# Designing a minibinder for glycine cleavage system H protein

The target is glycine cleavage system H protein from Aquificota.

Target sequence: MAVEEFRVEEGRYYTKDHFWVKVDGDDAVIGITDYGQHQLGDVVFVELPEVGAEVEAGEKVGSIESVKAAVDIFSPLTGKIIAVNEDLKEDPSLINTDPYGEGWLFEMKMADPTELEDLMLDVDYKAYIEEIEAEEE

Starting binder: EKEEAVEKILKKMKKLIKHFGKDFTIEEMVKIFKIIAKRLFGEGFAKSIDEDEIIKRLREYFENN

Computed backbone of the complex, before any changes:
């Protein structure tokens, strides 16, 4: 009953660790979900991966620290980091205010796009966070 | 040296807090200070600063700014 409604963008993929993946061709943009940023609280620092780094799915590539907590950034996919959101170095609160837009974390070239099959769609992720919220009550 | 590092931390905190547009408690401010200190200058530096000194510097800096 007391489950807050959290925004879940259509047409993206999601992880259980609360990262979203927006696909554009062979490239993917990654960020934290609205649910994820709400649970994390006011973000004060973001450690981003290096451009050019090659990473594997599930690998820790950075971290997000808030007043309340710290979480690791896990790459949802195997590939190469091709861009990072430099604006977060000066204004990490963009993660809180615009998690699906200006709060994006990094962009990567996917080495194996079939890995997307292991991720959740928006409908699945919405059900997942509703389940988490129900269990915590 | 240490004074320059503290001033850099405080300036970064001011920018950050301004973006949130809300008041943080002194306890929250100490946490933010320690996070920024650790990230900019390392864990050893962050642990070297007495918490009472942190509180004093926070009050001086933010009450005057």

All structures and binding changes here are computer predictions, not laboratory measurements.

## Round 1: isoleucine 32 to threonine, isoleucine 35 to methionine, lysine 38 to isoleucine

In the binder's second helix, Ile32 rests against the target's Val44 and Val67, Ile35 meets Val44 and Glu65, and Lys38 forms a salt bridge with Glu65. What does replacing all three do?

Result: Predicted affinity is much lower, and no reliable pose emerges. Lost hydrophobic contact and a lost charge pair are plausible causes, but their shares cannot be separated.

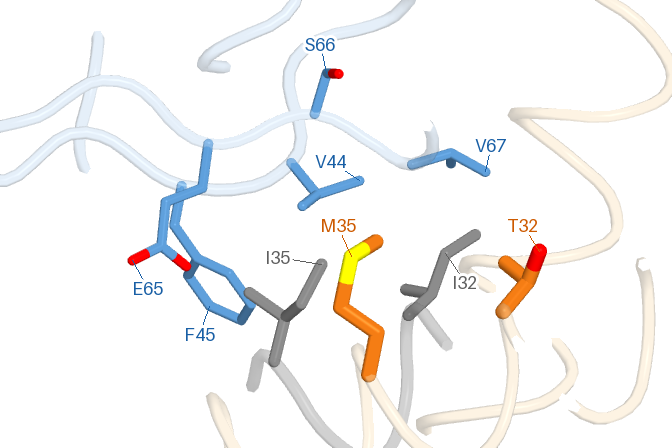
Isoleucine 32 to threonine and isoleucine 35 to methionine, with old side chains gray, new ones orange, and target residues, including Val44, Glu65 and Val67, blue. Each close-up shows one of several predicted models, with close polar atoms joined by dashes; the discussion ignores those that don't recur across predictions.

## Round 2: arginine 39 to lysine

Also in the second helix, the binder's Arg39 lies against the target's Phe45, pairs with Glu47 and Glu65, and hydrogen-bonds to Ser63. Is the two residues' shared positive charge what matters?

Result: The mutation is expected to hurt, and the binder's placement becomes uncertain. Lysine probably cannot reach several partners as arginine's broad, flat guanidinium group does.

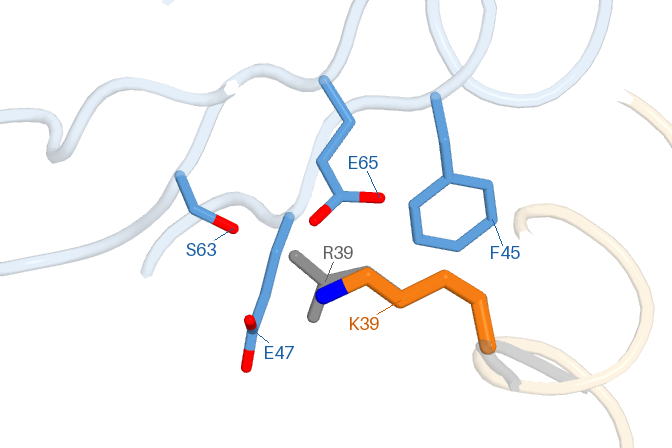
Arginine 39 to lysine, near target Phe45, Glu47, Ser63 and Glu65.

## Round 3: leucine 16 to tryptophan, phenylalanine 20 to leucine, arginine 39 to lysine

In the binder's first helix, Leu16 touches the target's Val44 and Pro92, and Phe20 touches Asp42, Val43 and Ser93. How does reshaping them combine with lysine at 39?

Result: This variant comes out far behind in the prediction, without a dependable pose. Lysine alone does less harm, so the first-helix mutations probably add to the loss.

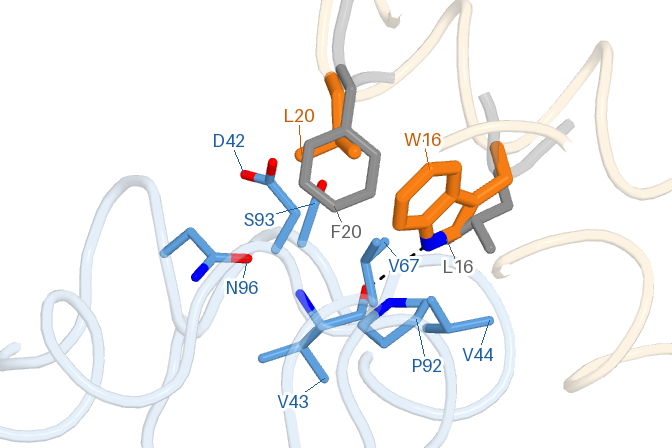
Leucine 16 to tryptophan and phenylalanine 20 to leucine, near target Asp42, Val43, Val44, Pro92 and Ser93.

## Round 4: phenylalanine 20 to tryptophan

The binder's Phe20 sits against the target loop carrying Asp42 and Val43. How does a larger ring fare there?

Result: Predicted affinity is lower. No trustworthy pose shows why, though the space may be too tight for tryptophan.

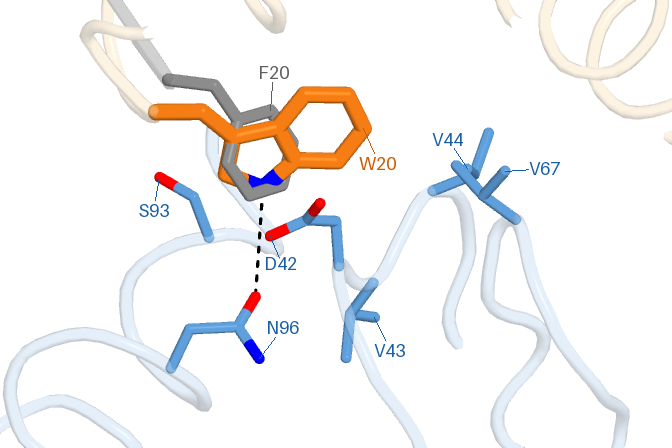
Phenylalanine 20 to tryptophan, near target Asp42, Val43 and Ser93.

## Round 5: lysine 15 to serine, isoleucine 35 to glutamine, arginine 39 to glutamine

The binder's first-helix Lys15 pairs with the target's Glu90, Ile35 covers Val44, and Arg39 engages Glu47 and Glu65. What happens with neutral polar residues instead?

Result: The combination is expected to hurt badly, and its pose is unresolved. Removing positive charges and a hydrophobic side chain together leaves no single culprit.

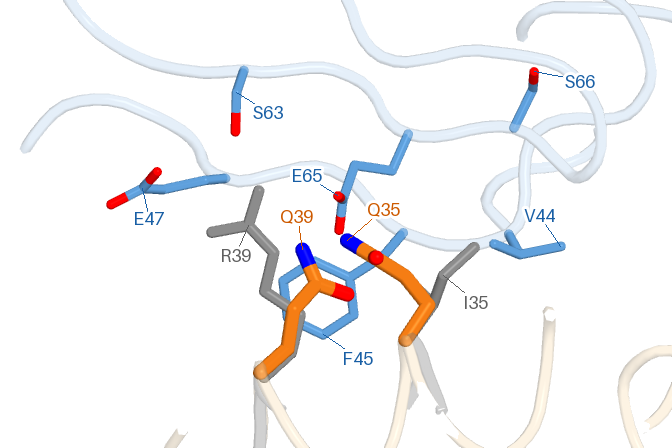
Isoleucine 35 to glutamine and arginine 39 to glutamine, overlaid on the earlier pose near target Val44, Phe45, Glu47 and Glu65.

## Round 6: histidine 19 to glutamine, isoleucine 32 to glutamate, isoleucine 35 to asparagine

His19, in the binder's first helix, leans on the target's Asp91, while both isoleucines contact Val44. How do these polar replacements compare?

Result: They fall far behind in the prediction, with no credible placement. Polar groups facing the target's valines are a likely cost, although no mutation is isolated.

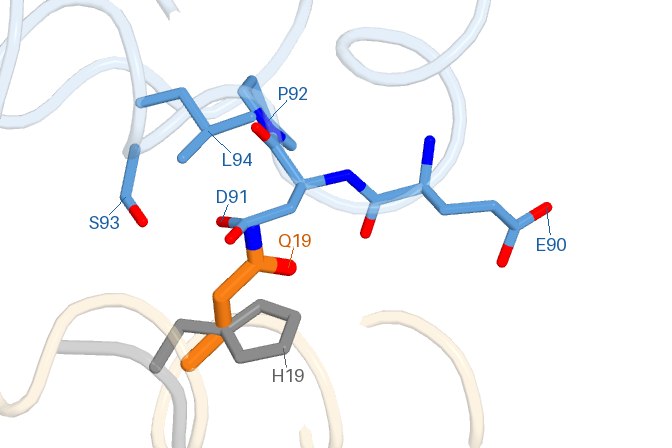
Histidine 19 to glutamine, overlaid on the earlier pose near target Glu90, Asp91 and Pro92.

## Round 7: lysine 22 to glutamate

From the loop between the binder's helices, Lys22 forms a salt bridge with the target's Asp42. What does reversing its charge do?

Result: Predicted affinity drops, and the pose is doubtful. An attraction to Asp42 probably becomes a repulsion.

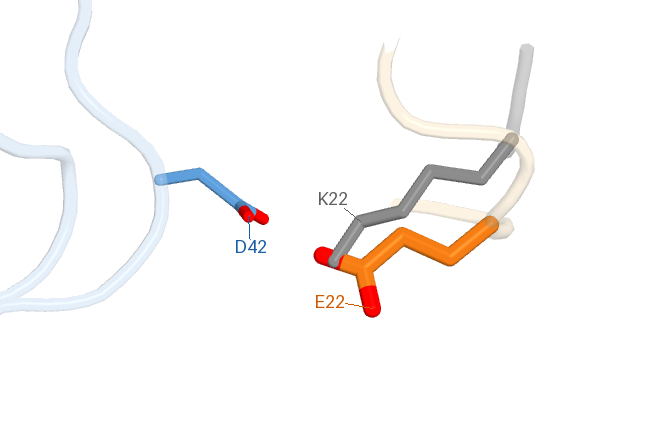
Lysine 22 to glutamate, near target Asp42.

## Round 8: phenylalanine 20 to histidine

The binder's Phe20 offers only nonpolar contact to the target's Asp42, Val43 and Ser93. How does a smaller, polar ring compare?

Result: Histidine comes out far ahead in the prediction, and this variant becomes the working design. His20 keeps those contacts and adds a hydrogen bond to the target's Val43 backbone, while the binder's Lys22 now also nestles against Asp42. The site seems to favor a compact ring that can hydrogen-bond, which neither leucine nor tryptophan provides.

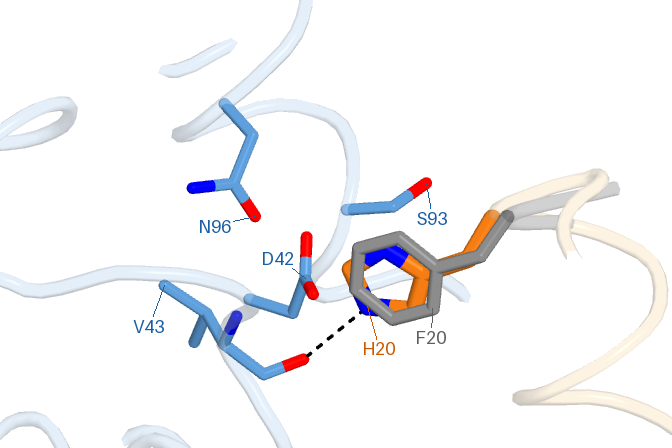
Phenylalanine 20 to histidine, near target Asp42, Val43 and Ser93.

## Round 9: histidine 19 to arginine

The binder's His19 touches the target's acidic Asp91. What difference does a full positive charge make?

Result: Predicted affinity is essentially unchanged, so His19 stays. Arg19 gains a salt bridge with the target's Asp91 and a hydrogen bond to the Glu90 backbone, but the binder's Lys15 loses its bridge to Glu90. Gain and loss may cancel.

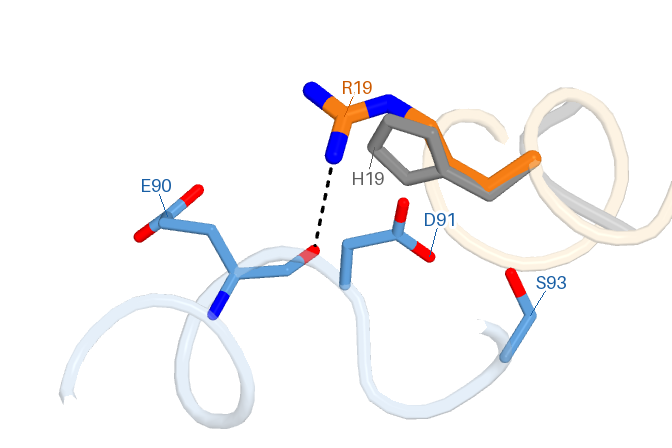
Histidine 19 to arginine, near target Glu90 and Asp91.

## Round 10: phenylalanine 24 to asparagine

Phe24, in the binder's loop, lies against the target's Asp42. How does a small polar side chain fare beside this acid?

Result: The mutation is expected to hurt greatly and yields no reliable pose. The ring's broad surface may matter more here than polarity.

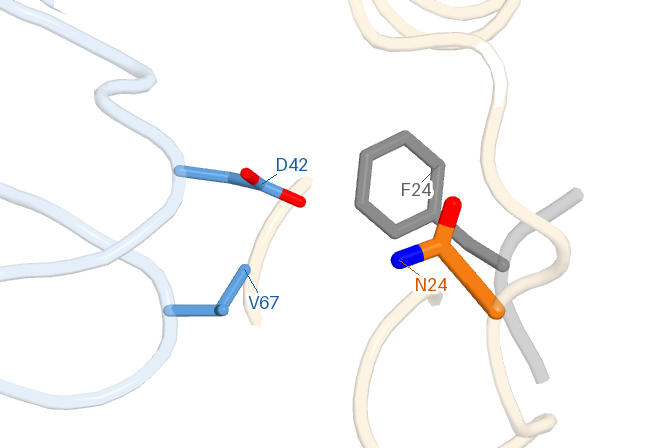
Phenylalanine 24 to asparagine, near target Asp42 and Val67.

## Round 11: isoleucine 32 to leucine

The binder's Ile32 spans the target's Val44 and Val67. What changes with an isomer that branches farther from the backbone?

Result: Predicted affinity is far lower. Leu32 keeps Val44 but loses Val67, the binder's Leu16 slips off Val44, and its Glu28 approaches the target's like-charged Asp42. Shape, beyond hydrophobicity, appears to seat the helices.

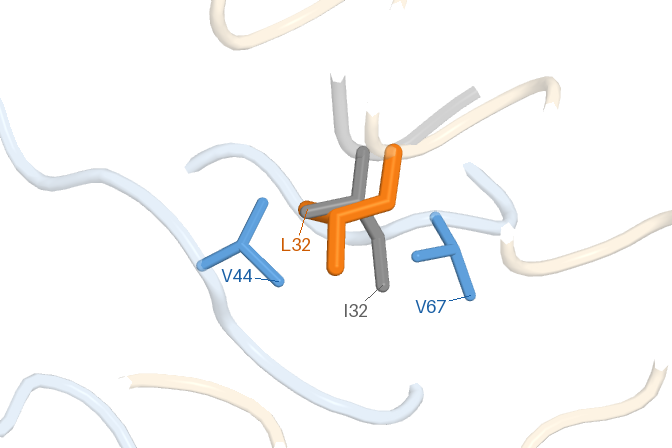
Isoleucine 32 to leucine, near target Val44 and Val67.

## Round 12: leucine 16 to asparagine

The binder's Leu16 nestles against the target's Val44 and Pro92. How does an amide of similar size compare?

Result: It comes out behind in the prediction. Asn16 hydrogen-bonds to the target's Val44 backbone, and the binder's His19 to Asp91, but these apparently fail to repay leucine's lost packing.

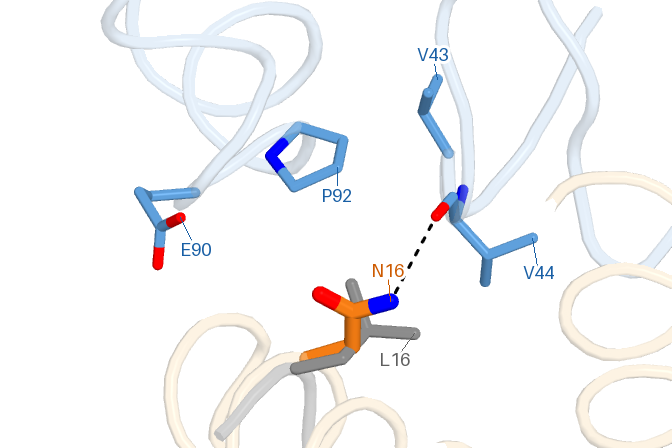
Leucine 16 to asparagine, near target Val44 and Pro92.

## Round 13: phenylalanine 24 to valine

What happens if the binder's Phe24, resting on the target's Asp42, shrinks but stays hydrophobic?

Result: Predicted affinity falls sharply. Val24 makes no lasting target contact, and the binder's His20 loses its packing against Val43, although His19 gains a hydrogen bond to Asp91. Together with round 10, this suggests that the large ring both reaches the target and supports its neighbors.

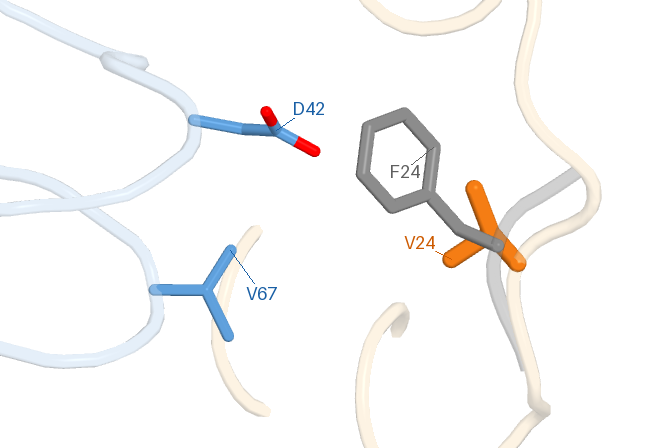
Phenylalanine 24 to valine, near target Asp42 and Val67.

## Round 14: lysine 12 to arginine, lysine 31 to glutamine, lysine 38 to arginine

In the working design, first-helix Lys12 only grazes the target's Lys89, second-helix Lys31 rests on Val67, and Lys38 pairs with Glu65. What does exchanging these lysines do?

Result: The set is expected to help and joins His20 in the working design. Arg12 hydrogen-bonds to the target's Lys89 backbone, Gln31 just brushes Val67, and Arg38 keeps the Glu65 bridge. Arginine's reach may contribute, but this round cannot assign credit.

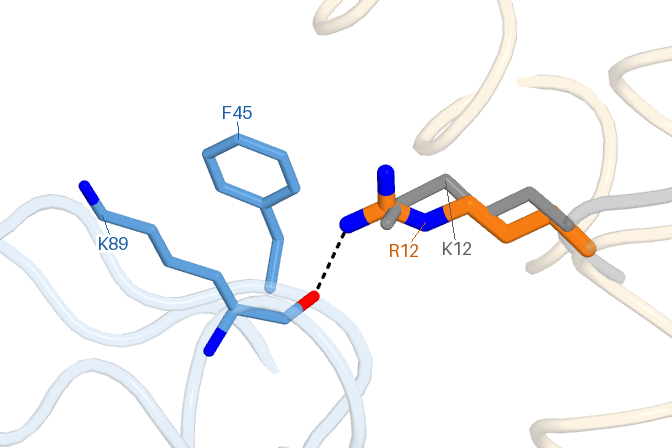
Lysine 12 to arginine, near target Phe45 and Lys89.

## Round 15: glutamine 31 to lysine

The binder's Gln31 makes only glancing contact with the target's Val67. What does restoring lysine do?

Result: The two come out level in the prediction, and Gln31 stays. Lysine also just brushes Val67, suggesting that round 14's gain comes from Arg12, Arg38 or both.

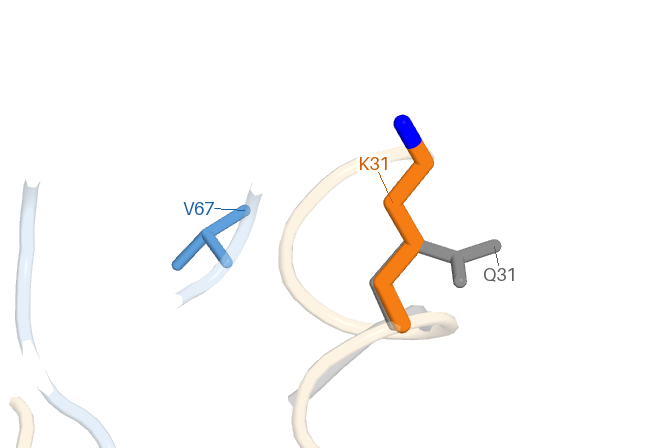
Glutamine 31 to lysine, near target Val67.

## Round 16: lysine 15 to arginine

The binder's Lys15 lies along the target's Glu90 and forms a salt bridge with it. Does the kind of positive group matter?

Result: Predicted affinity hardly moves, so Lys15 stays. Arginine makes the same contacts, suggesting that either charge serves.

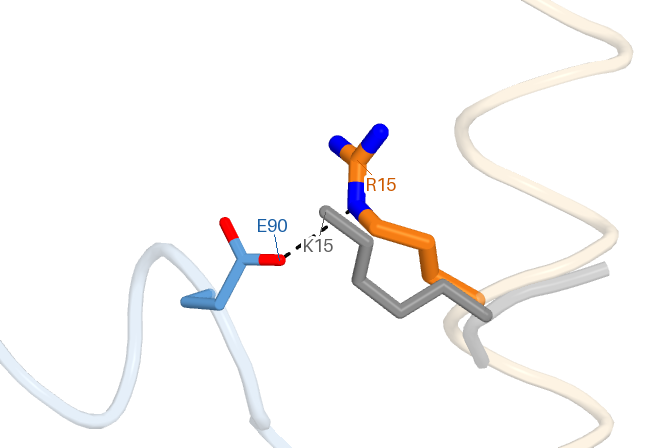
Lysine 15 to arginine, near target Glu90.

## The resulting design

The best design overall is the one from round 14, carrying Arg12, His20, Gln31 and Arg38. It comes out far ahead of the starting binder in the prediction, with a confidently modelled interface.

Final binder: EKEEAVEKILKRMKKLIKHHGKDFTIEEMVQIFKIIARRLFGEGFAKSIDEDEIIKRLREYFENN

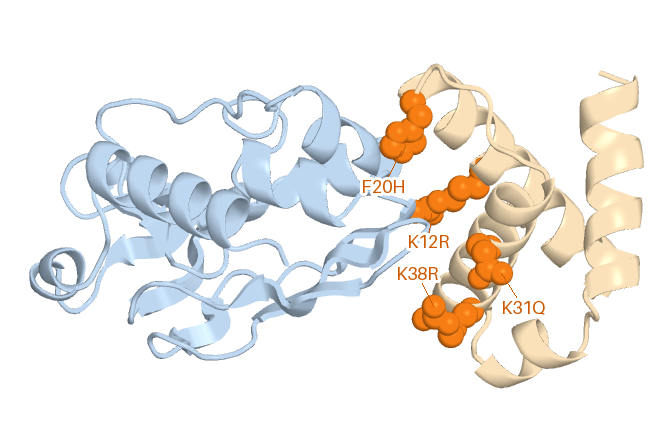
The final complex, with the target pale blue, the binder pale orange, and side chains that differ from the start as orange spheres.

## What this target wants

The predictions favor a closely fitted hydrophobic center. The binder's Leu16, Ile32, Ile35 and Ile36 gather on the target's Val44, with Leu16 extending to Pro92 and Ile32 to Val67. Beside the target's Asp42 loop, they favor a compact hydrogen-bonding ring at binder position 20 and a large ring at 24.

Around this center, they favor positive binder residues facing the target's acids: Lys22 at Asp42, lysine or arginine at 15 for Glu90, and arginine specifically at 39 for Glu47 and Glu65. Arginines at 12 and 38 are favored as a pair, while binder positions 19 and 31 allow some choice.

The predictions argue against trading the binder's central packing for polar contacts, changing the branching at 32, enlarging the ring at 20, shrinking 24, or putting a negative charge at 22.